Scientist: How does an antibody grip a helical surface where leucines, a valine and phenylalanines lie among charged and amide side chains? It has to cover the greasy patches while giving nearby polar groups suitable partners. That is the problem on this CGCGG family rSAM-modified RiPP protein from Bacilli.

The target sequence is: MGNWSANLETEEYAADRNLILNDSVEAILETNPGNFVNLAVSEAHGNPDAYLVPFLEERFGTSIRIQFIDQCGCGGYVYRVFRQSAAM

The starting antibody Fv is: VH: QVQLVQSGAEVKKPGASVKVSCKASGYTFELPQANWVRQAPGQGLEWMGEIFLDSGKAYYDEKFQGRVTMTRDTSISTAYMELSRLRSDDTAVYYCARFRLEGGVPIIYWGQGTTVTVSS VL: DIQMTQSPSFLSASVGDRVTITCRASQSIYSYLAWYQQKPEKAPKRLIYKASTLDSGVPSRFSGSGSGTEFTLTISSLQPEDFATYYCQQYFPFTWTFGQGTKLEIK

Predicted complex (target, then binder):
């Protein structure tokens, strides 16, 4: 995939944080090096800064860069995850 | 067309180590993850662990913690699995499985398998 | 720590029969289940992923169903080339676990 967005705000994700974590990893792996994916995550499990960002950083290390984009008025969070070139 | 080619068969003594390689060719897309699976004679499939090729981070099944090391060399599209302190019950065929996602579709590739025989 | 219980372990059937193999997960894996076929001295071949999605090039006589904890593989009209061992495999969330296998013999 080039640049794209993954919607992780649906009811299944609100019910199970592990599903958010699993599908975030899959979304990043689908994203081509040099491109990004926006992860849209609800507040159902609190602020994703506390669980999602550390989890992804642990698994991908410096091969990704995560940028918080915005919190919408509905309480959702958007993280832009850049997948770096494999030169690392 | 992507192909996974594994290193050749190995005969080892108890206490030794073995390192199996899995090289991707065909040059269509990167294969960002590799999994290792073994199969003892007459037995089922047993997952050993995975490695994320970009980061080099590896995660092992608890059965193999402390004996297995997974590494990679991205410059030659190759993943490695090394198993140390070999025992006779480590005799098995060792497979690599690598995949990529394309439009939400997981496409999986299997190596041909590497037979490792551990005997005194 | 997800256990996969596959049944039956051994199945004997005739060409043309409908066969069903079942797999039970110890906890919900949603639809993150795959089915594999393995012939002697060959690498496993994935038939189905995401519980019910047929892999490219797999004959339509193969189908999968189920979600959560209970899953089935069905071969609607058994062919001679279907003699093999079949494995279910969970892949959610962070590990793989294979069932113990079903050896299918054709009489």
């Amino acid at each position: 995939m080039g640049n794209w967005s993954a919607n992780l705000e649906t009811e299944e994700y609100a019910a199970d944080r592990n599903l958010i974590l699993n599908d975030s990893v899959e979304a990043i792996l689908e994203t081509n090096p040099g491109n990004f994916v926006n992860l849209a995550v609800s507040e159902a499990h609190g602020n994703p800064d506390a669980y999602l960002v550390p989890f992804l950083e642990e698994r991908f290390g410096t091969s990704i860069r995560i940028q918080f984009i915005d919190q919408c008025g509905c309480g959702g969070y958007v993280y832009r995850v850049f997948r770096q070139s494999a030169a690392m | 067309q992507v192909q996974l080619v594994q290193s050749g068969a190995e005969v080892k003594k108890p206490g030794a180590s073995v390192k199996v390689s899995c090289k991707a060719s065909g040059y269509t897309f990167e294969l960002p993850q590799a999994n290792w699976v073994r199969q003892a004679p007459g037995q089922g499939l047993e997952w050993m662990g995975e490695i994320f090729l970009d980061s080099g981070k590896a995660y092992y099944d608890e059965k193999f913690q402390g004996r297995v090391t997974m590494t990679r060399d991205t410059s030659i599209s190759t993943a490695y699995m090394e198993l140390s302190r070999l025992r006779s019950d480590d005799t098995a065929v060792y497979y690599c499985a690598r995949f990529r996602l394309e439009g939400g579709v997981p496409i999986i590739y299997w190596g041909q398998g590497t037979t490792v025989t551990v005997s005194s | 720590d997800i256990q996969m219980t596959q049944s039956p372990s051994f199945l004997s059937a005739s060409v043309g029969d409908r066969v069903t193999i079942t797999c039970r997960a110890s906890q919900s894996i949603y639809s993150y289940l795959a089915w594999y076929q393995q012939k002697p001295e060959k690498a496993p071949k994935r038939l189905i992923y995401k519980a019910s999605t047929l892999d490219s090039g797999v004959p339509s006589r193969f189908s999968g169903s189920g979600s959560g904890t209970e899953f089935t593989l069905t071969i609607s009209s058994l062919q001679p080339e279907d003699f093999a061992t079949y494995y279910c495999q969970q892949y959610f969330p962070f590990t793989w676990t294979f069932g113990q296998g079903t050896k299918l013999e054709i009489k």

Colleague: Every structure and binding effect here is computed, not measured. Numbering runs sequentially along each chain, and antibody residues are marked heavy or light.

Initially, light Tyr30, Tyr32, Phe92 and Phe94 cover target residues between Asp16 and Asp23, plus Phe55. Heavy Phe52 rests on target Val25, Leu29 and Phe60. Heavy Ser55 and Tyr59 hydrogen bond around target Arg59, while heavy Glu30 and Asp54 form salt bridges with target Arg83.

Scientist: What does heavy p.Leu101Gly/light p.Phe92Leu do?

Colleague: Predicted affinity falls. Heavy Leu101 lies against target Glu26, Leu29 and Glu30, whereas glycine offers only a backbone hydrogen bond to Leu29. Light Leu92 keeps target Leu19 and Asn22 but loses Asn18, and the heavy Asp54 salt bridge disappears. Reduced packing is a plausible cause, though either mutation could be responsible.

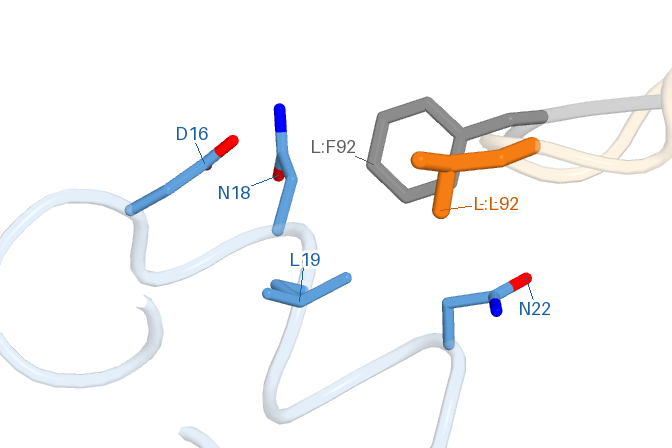
Light p.Phe92Leu, with the old side chain gray and the new one orange, beside target Asp16, Asn18, Leu19 and Asn22 in blue. Here and below, any dashes link polar atoms that lie close in one sampled model; only those that persist from model to model count as bonds in the text.

Scientist: And heavy p.Glu102Asn, in CDR-H3?

Colleague: Predicted affinity is essentially unchanged. Neither side chain makes a lasting contact with the target, which may be why removing the charge matters little, despite some shifted contacts elsewhere. The starting design remains the current lead.

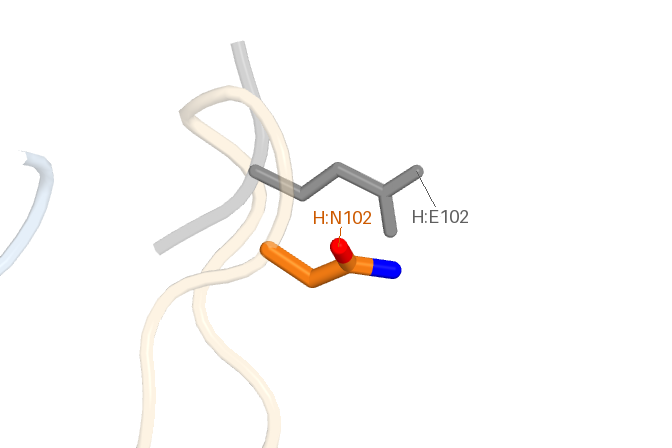
Heavy p.Glu102Asn, with no target residue near enough to draw.

Scientist: What about light p.Pro93Ser, in CDR-L3?

Colleague: Predicted affinity decreases. Proline only grazes target Asn18 and Asn22, and serine adds a backbone hydrogen bond to Asn22. However, heavy Phe52 leaves target Val25 and Leu29 for Arg59. Proline restricts its backbone, so its value may lie in shaping the loop.

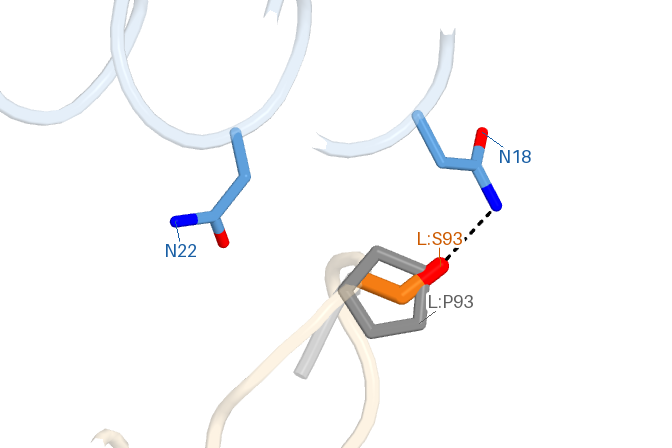
Light p.Pro93Ser beside target Asn18 and Asn22.

Scientist: How does light p.Phe92Leu fare alone?

Colleague: Predicted affinity falls sharply. The phenylalanine ring covers target Asn18, Leu19 and Asn22, and with leucine the antibody cannot be placed reliably. A broad, flat side chain seems to suit this patch. The contacts do not explain why the earlier double mutation suffers less.

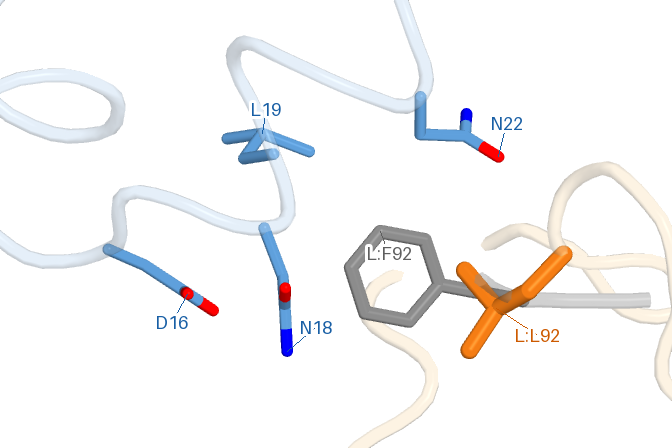
Light p.Phe92Leu overlaid on the earlier design's pose, near target Asp16, Asn18, Leu19 and Asn22.

Scientist: What happens with heavy p.Phe52Tyr/light p.Phe92Tyr?

Colleague: Predicted affinity rises, and this variant becomes the current lead. Heavy Tyr52, in CDR-H2, keeps target Val25 and Phe60 while exchanging Leu29 for Arg59. Light Tyr92 stays against target Leu19, gives up packing with Asn18 and Asn22, and hydrogen bonds to Asp16. Heavy Lys57 also settles against target Glu58, and light Pro93 against target Asn22. A ring bearing a hydroxyl plausibly suits this mixed surface, but neither tyrosine can be credited alone.

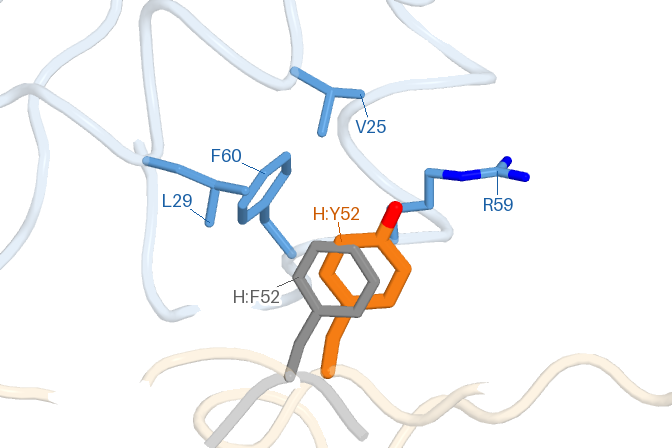
Heavy p.Phe52Tyr among target Val25, Leu29, Arg59 and Phe60.

Scientist: On that background, what does heavy p.Glu30Lys/light p.Phe94Leu give?

Colleague: A large decrease in predicted affinity. Heavy Glu30, in CDR-H1, pairs with target Arg83, whereas lysine carries the same charge as that arginine and merely brushes target Met88. Light Leu94 retains target Asn22 and Phe55 but trades Leu21 for Val25. The charge reversal, the missing ring or both may outweigh new contacts with target Arg59.

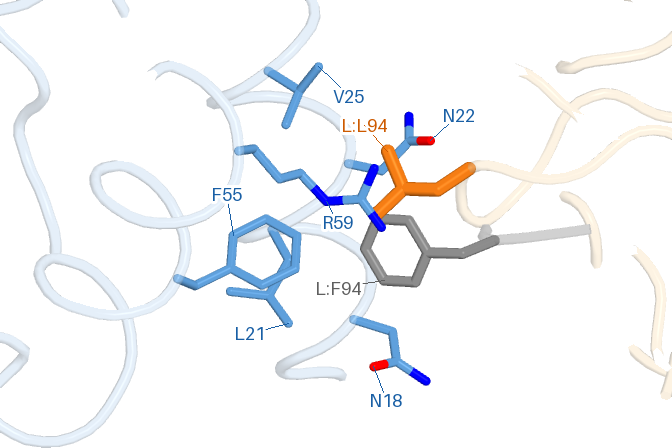
Light p.Phe94Leu near target Leu21, Asn22, Val25 and Phe55.

Scientist: And heavy p.Gly103Lys?

Colleague: Predicted affinity increases, so this lysine joins both tyrosines in the current lead. Like glycine, it hydrogen bonds through its backbone to target Glu30. Elsewhere, heavy Asp54 gains contact with target Phe60, and heavy Ser55 bonds to the backbone of target Glu58. Lysine might stiffen CDR-H3 or complement the acidic helix, but it forms no salt bridge, and the local contacts leave the gain unexplained.

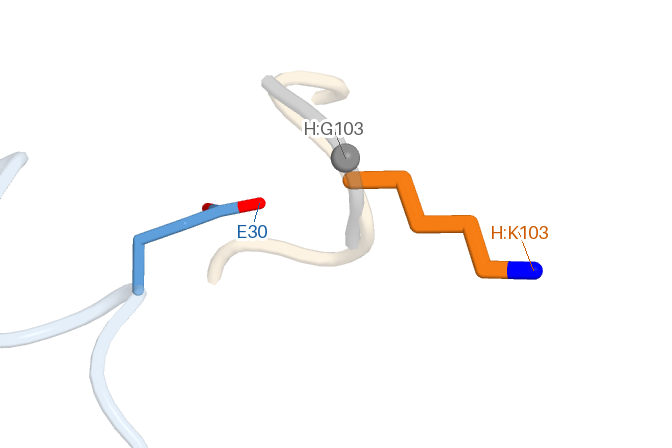
Heavy p.Gly103Lys beside target Glu30.

Scientist: What follows from heavy p.Asp54Asn, in CDR-H2?

Colleague: Predicted affinity falls steeply. In the current lead, the aspartate touches target Phe60 and Ser63 and hydrogen bonds to Ser63. Asparagine keeps only the Ser63 packing, and heavy Ser55 loses its bond to target Glu58. Since acid and amide are nearly the same size, the carboxylate's charge or its ability to accept hydrogen bonds probably matters.

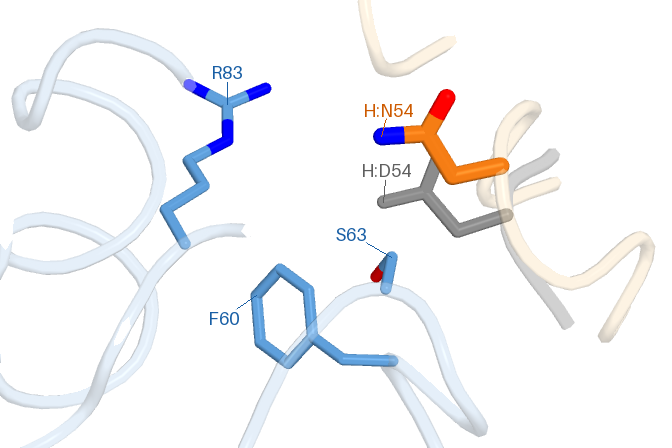
Heavy p.Asp54Asn with target Phe60, Ser63 and Arg83.

Scientist: Suppose the variant is heavy p.Asp54Asn/p.Glu102Arg.

Colleague: Predicted affinity again decreases greatly. Heavy Glu102 hardly reaches target Glu30, while arginine forms a salt bridge with it and lies against target Glu26. But heavy Asn54 loses target Ser63, and heavy Glu30 loses target Arg83. The new charge pair does not rescue the combination.

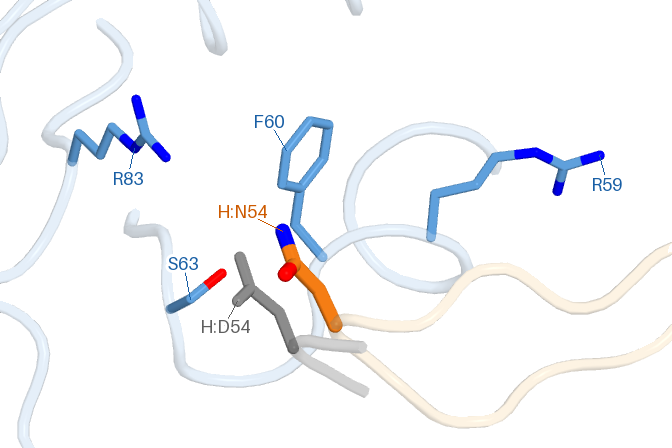
Heavy p.Asp54Asn near target Arg59, Phe60, Ser63 and Arg83.

Scientist: What about heavy p.Lys57Gln/light p.Tyr92Leu?

Colleague: There is a steep fall in predicted affinity. In the current lead, heavy Lys57 rests on target Glu58, and light Tyr92 hydrogen bonds to target Asp16 and Asn18. No dependable arrangement emerges for the variant, so its contacts are unknown. Leucine's side chain cannot make those bonds, though the glutamine may contribute too.

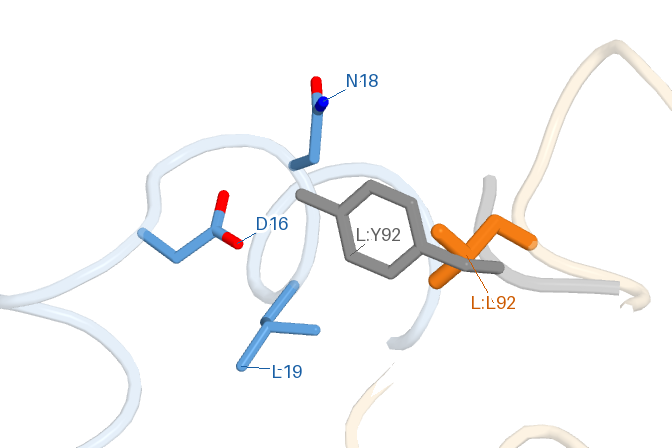
Light p.Tyr92Leu superimposed on the earlier design's pose, with target Asp16, Asn18 and Leu19.

Scientist: And heavy p.Glu102Arg by itself?

Colleague: Predicted affinity decreases sharply. The arginine replaces a marginal contact with salt bridges to target Glu26 and Glu30, but its neighbours rearrange. Heavy Leu101 leaves target Glu26 for Asn22, and heavy Lys103 loses its backbone bond to target Glu30. Farther away, heavy Asp54 loses packing against target Ser63. Attractive charge pairs may cost more than they return when the loop must shift.

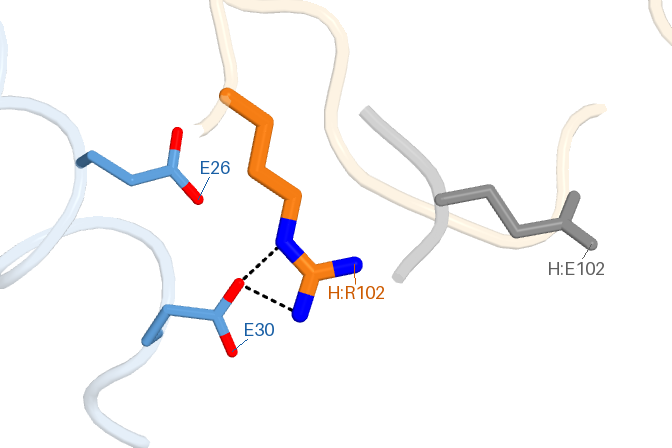
Heavy p.Glu102Arg near target Glu26 and Glu30, with the old binder laid onto the new pose.

Scientist: How does heavy p.Asp54Asn/p.Lys57Asn compare?

Colleague: Its predicted affinity falls far below the current lead's. Heavy Asn57 replaces lysine's packing against target Glu58 with a hydrogen bond to that residue's backbone. Heavy Asn54 still touches target Ser63 but lacks the hydrogen bond, and both it and heavy Ser55 lose target Phe60. Removing the aspartate is already costly alone, so the effect of heavy Asn57 is unclear.

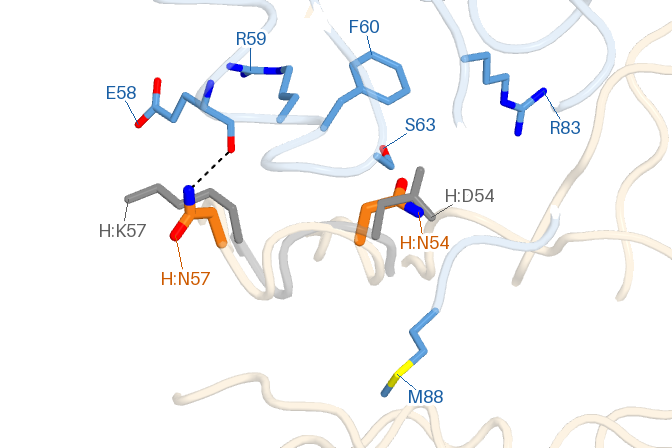
Heavy p.Asp54Asn/p.Lys57Asn among target Glu58, Arg59, Phe60, Ser63 and Arg83.

Scientist: What does heavy p.Ser55Thr do?

Colleague: Predicted affinity decreases. Threonine preserves serine's hydrogen bonds to the backbone of target Glu58 and Arg59, keeps Phe60 and adds packing against Arg59. Light Phe94, however, loses target Asn22. The extra methyl might fit awkwardly so near the target backbone, but the contacts give no clear explanation.

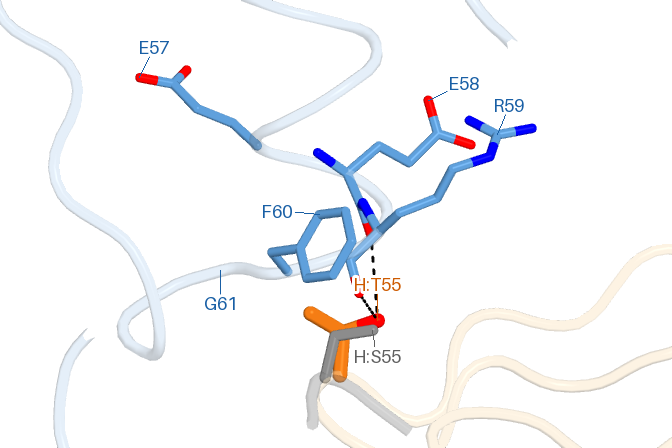
Heavy p.Ser55Thr alongside target Glu57 through Gly61.

Scientist: And the pair heavy p.Asp54Asn/p.Ser55Thr?

Colleague: Here predicted affinity falls a long way. Heavy Asn54 only skims target Phe60 and Ser63, and heavy Thr55 retains just the bond to the backbone of target Glu58. This turn of CDR-H2 appears to loosen, even though heavy Lys57 gains a salt bridge to that glutamate.

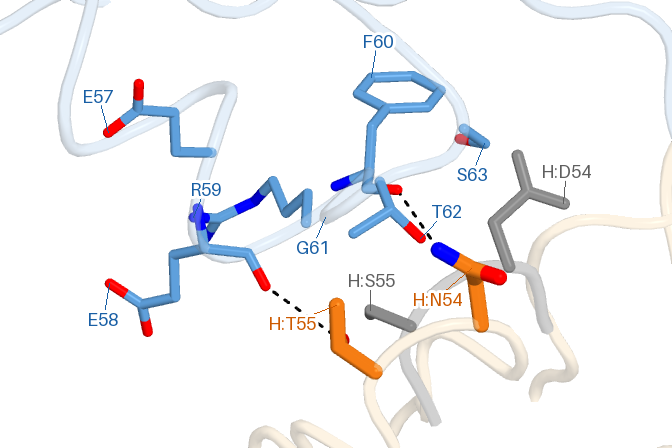
Heavy p.Asp54Asn/p.Ser55Thr alongside target Glu57 through Ser63.

Scientist: What comes of heavy p.Lys103Arg/p.Gly104Leu?

Colleague: Predicted affinity decreases greatly. Both positions keep their backbone bonds to target Glu30, and the leucine adds packing against target Trp4 and Glu30. Yet heavy Asp54 loses target Phe60 and its bond to Ser63, while heavy Ser55 loses its bond to target Glu58. Added bulk in CDR-H3 may unseat CDR-H2, though the two mutations cannot be separated.

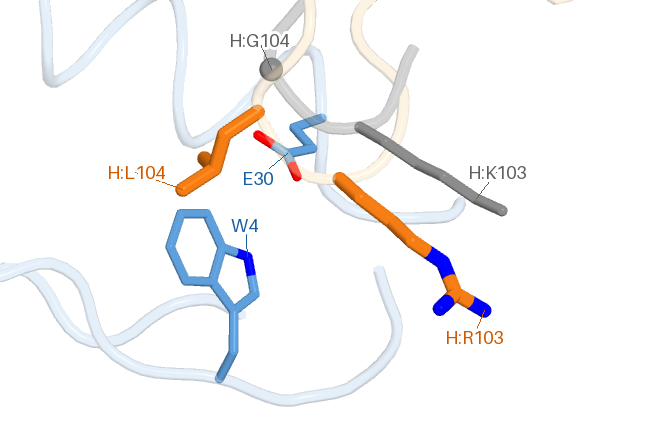
Heavy p.Lys103Arg/p.Gly104Leu with target Trp4 and Glu30.

Scientist: How about heavy p.Lys103Ile/light p.Phe94Ser?

Colleague: Predicted affinity falls sharply, and the antibody sits differently. Heavy residue 103 switches its backbone bond from target Glu30 to Arg83. Light Phe94 covers target Leu21, Asn22 and Phe55, whereas serine makes only glancing contact with Arg59. A small polar group probably cannot fill that largely hydrophobic patch, although the isoleucine may also drive the move.

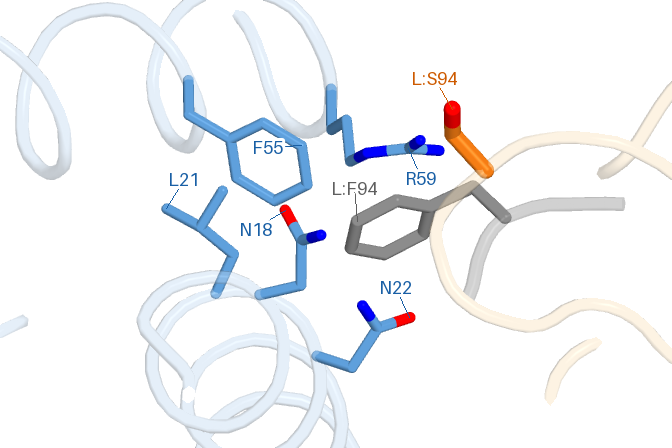
Light p.Phe94Ser near target Leu21, Asn22, Phe55 and Arg59.

Scientist: What is the result for heavy p.Ser55Val/light p.Phe94Thr?

Colleague: A large decrease in predicted affinity, with a placement too uncertain to describe. Valine lacks the hydroxyl that suits heavy Ser55 to the backbone of target Glu58 and Arg59. Threonine offers much less surface than light Phe94 does to target Leu21 and Phe55. Either loss could matter.

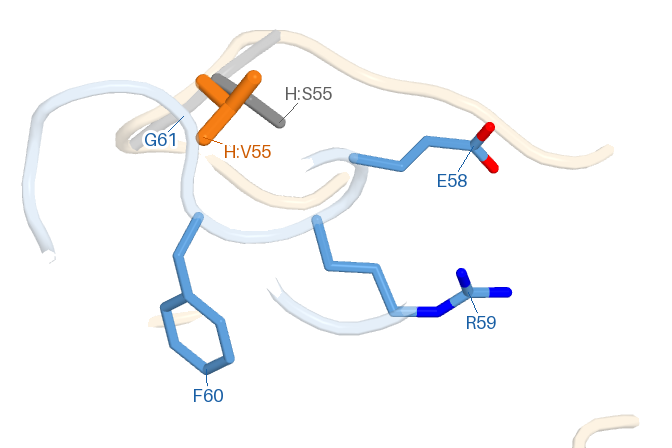
Heavy p.Ser55Val overlaid on the earlier design's pose, beside target Glu58 through Gly61.

Scientist: And light p.Pro93Ser on the current lead?

Colleague: Predicted affinity falls steeply. Proline now rests against target Asn22, and the serine variant has no trustworthy docked position. This mutation loses ground on both backgrounds, consistent with proline holding its two aromatic neighbours in place.

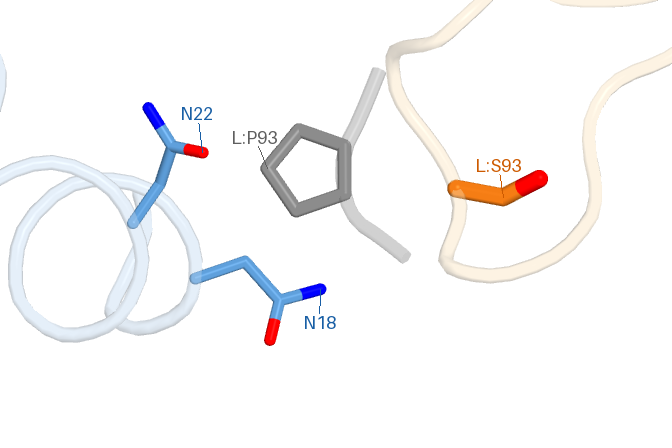
Light p.Pro93Ser superimposed on the earlier design's pose, with target Asn18 and Asn22.

Scientist: Which design is best overall?

Colleague: The one carrying heavy p.Phe52Tyr/heavy p.Gly103Lys/light p.Phe92Tyr. Its predicted affinity is far above the starting design's, and its interface is modelled with moderate confidence.

Its sequence is: VH: QVQLVQSGAEVKKPGASVKVSCKASGYTFELPQANWVRQAPGQGLEWMGEIYLDSGKAYYDEKFQGRVTMTRDTSISTAYMELSRLRSDDTAVYYCARFRLEKGVPIIYWGQGTTVTVSS VL: DIQMTQSPSFLSASVGDRVTITCRASQSIYSYLAWYQQKPEKAPKRLIYKASTLDSGVPSRFSGSGSGTEFTLTISSLQPEDFATYYCQQYYPFTWTFGQGTKLEIK

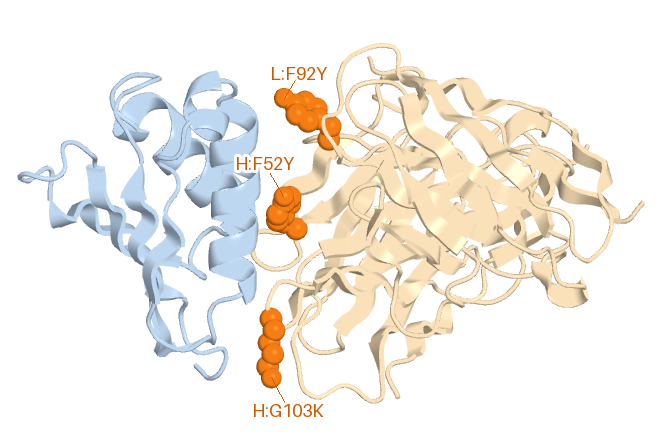
The whole final complex, with the target pale blue, the binder pale orange and the side chains that differ from the start as orange spheres.

Scientist: So what does this target want from a binder?

Colleague: On the light chain, the predictions favor aromatic rings flanking Pro93: Tyr92 to hydrogen bond with target Asp16 and Asn18, and Phe94 to cover target Leu21, Asn22 and Phe55. Light Tyr30 and Tyr32 shield target Leu19.

On the heavy chain, they favor an acid at position 54 beside target Ser63 and a small hydroxyl at 55 against the backbone of target Glu58 and Arg59. The best design also keeps heavy Glu30 paired with target Arg83, and sets heavy Tyr52 and Tyr59 against target Arg59. In CDR-H3, heavy Phe99 and Leu101 meet target Leu29 and Glu26, while the backbones of heavy Lys103 and Gly104 hold target Glu30, with lysine preferred to glycine at 103.

The predictions argue against leucine at light 92, serine at light 93, asparagine at heavy 54, threonine at heavy 55 and arginine at heavy 102. Shrinking light 94, reversing the charge at heavy 30 and enlarging heavy 104 also look unfavorable, though only paired mutations support that. Added salt bridges or packing tend not to raise predicted affinity when the existing hydrogen bonds of CDR-H2 or CDR-H3 are lost in exchange.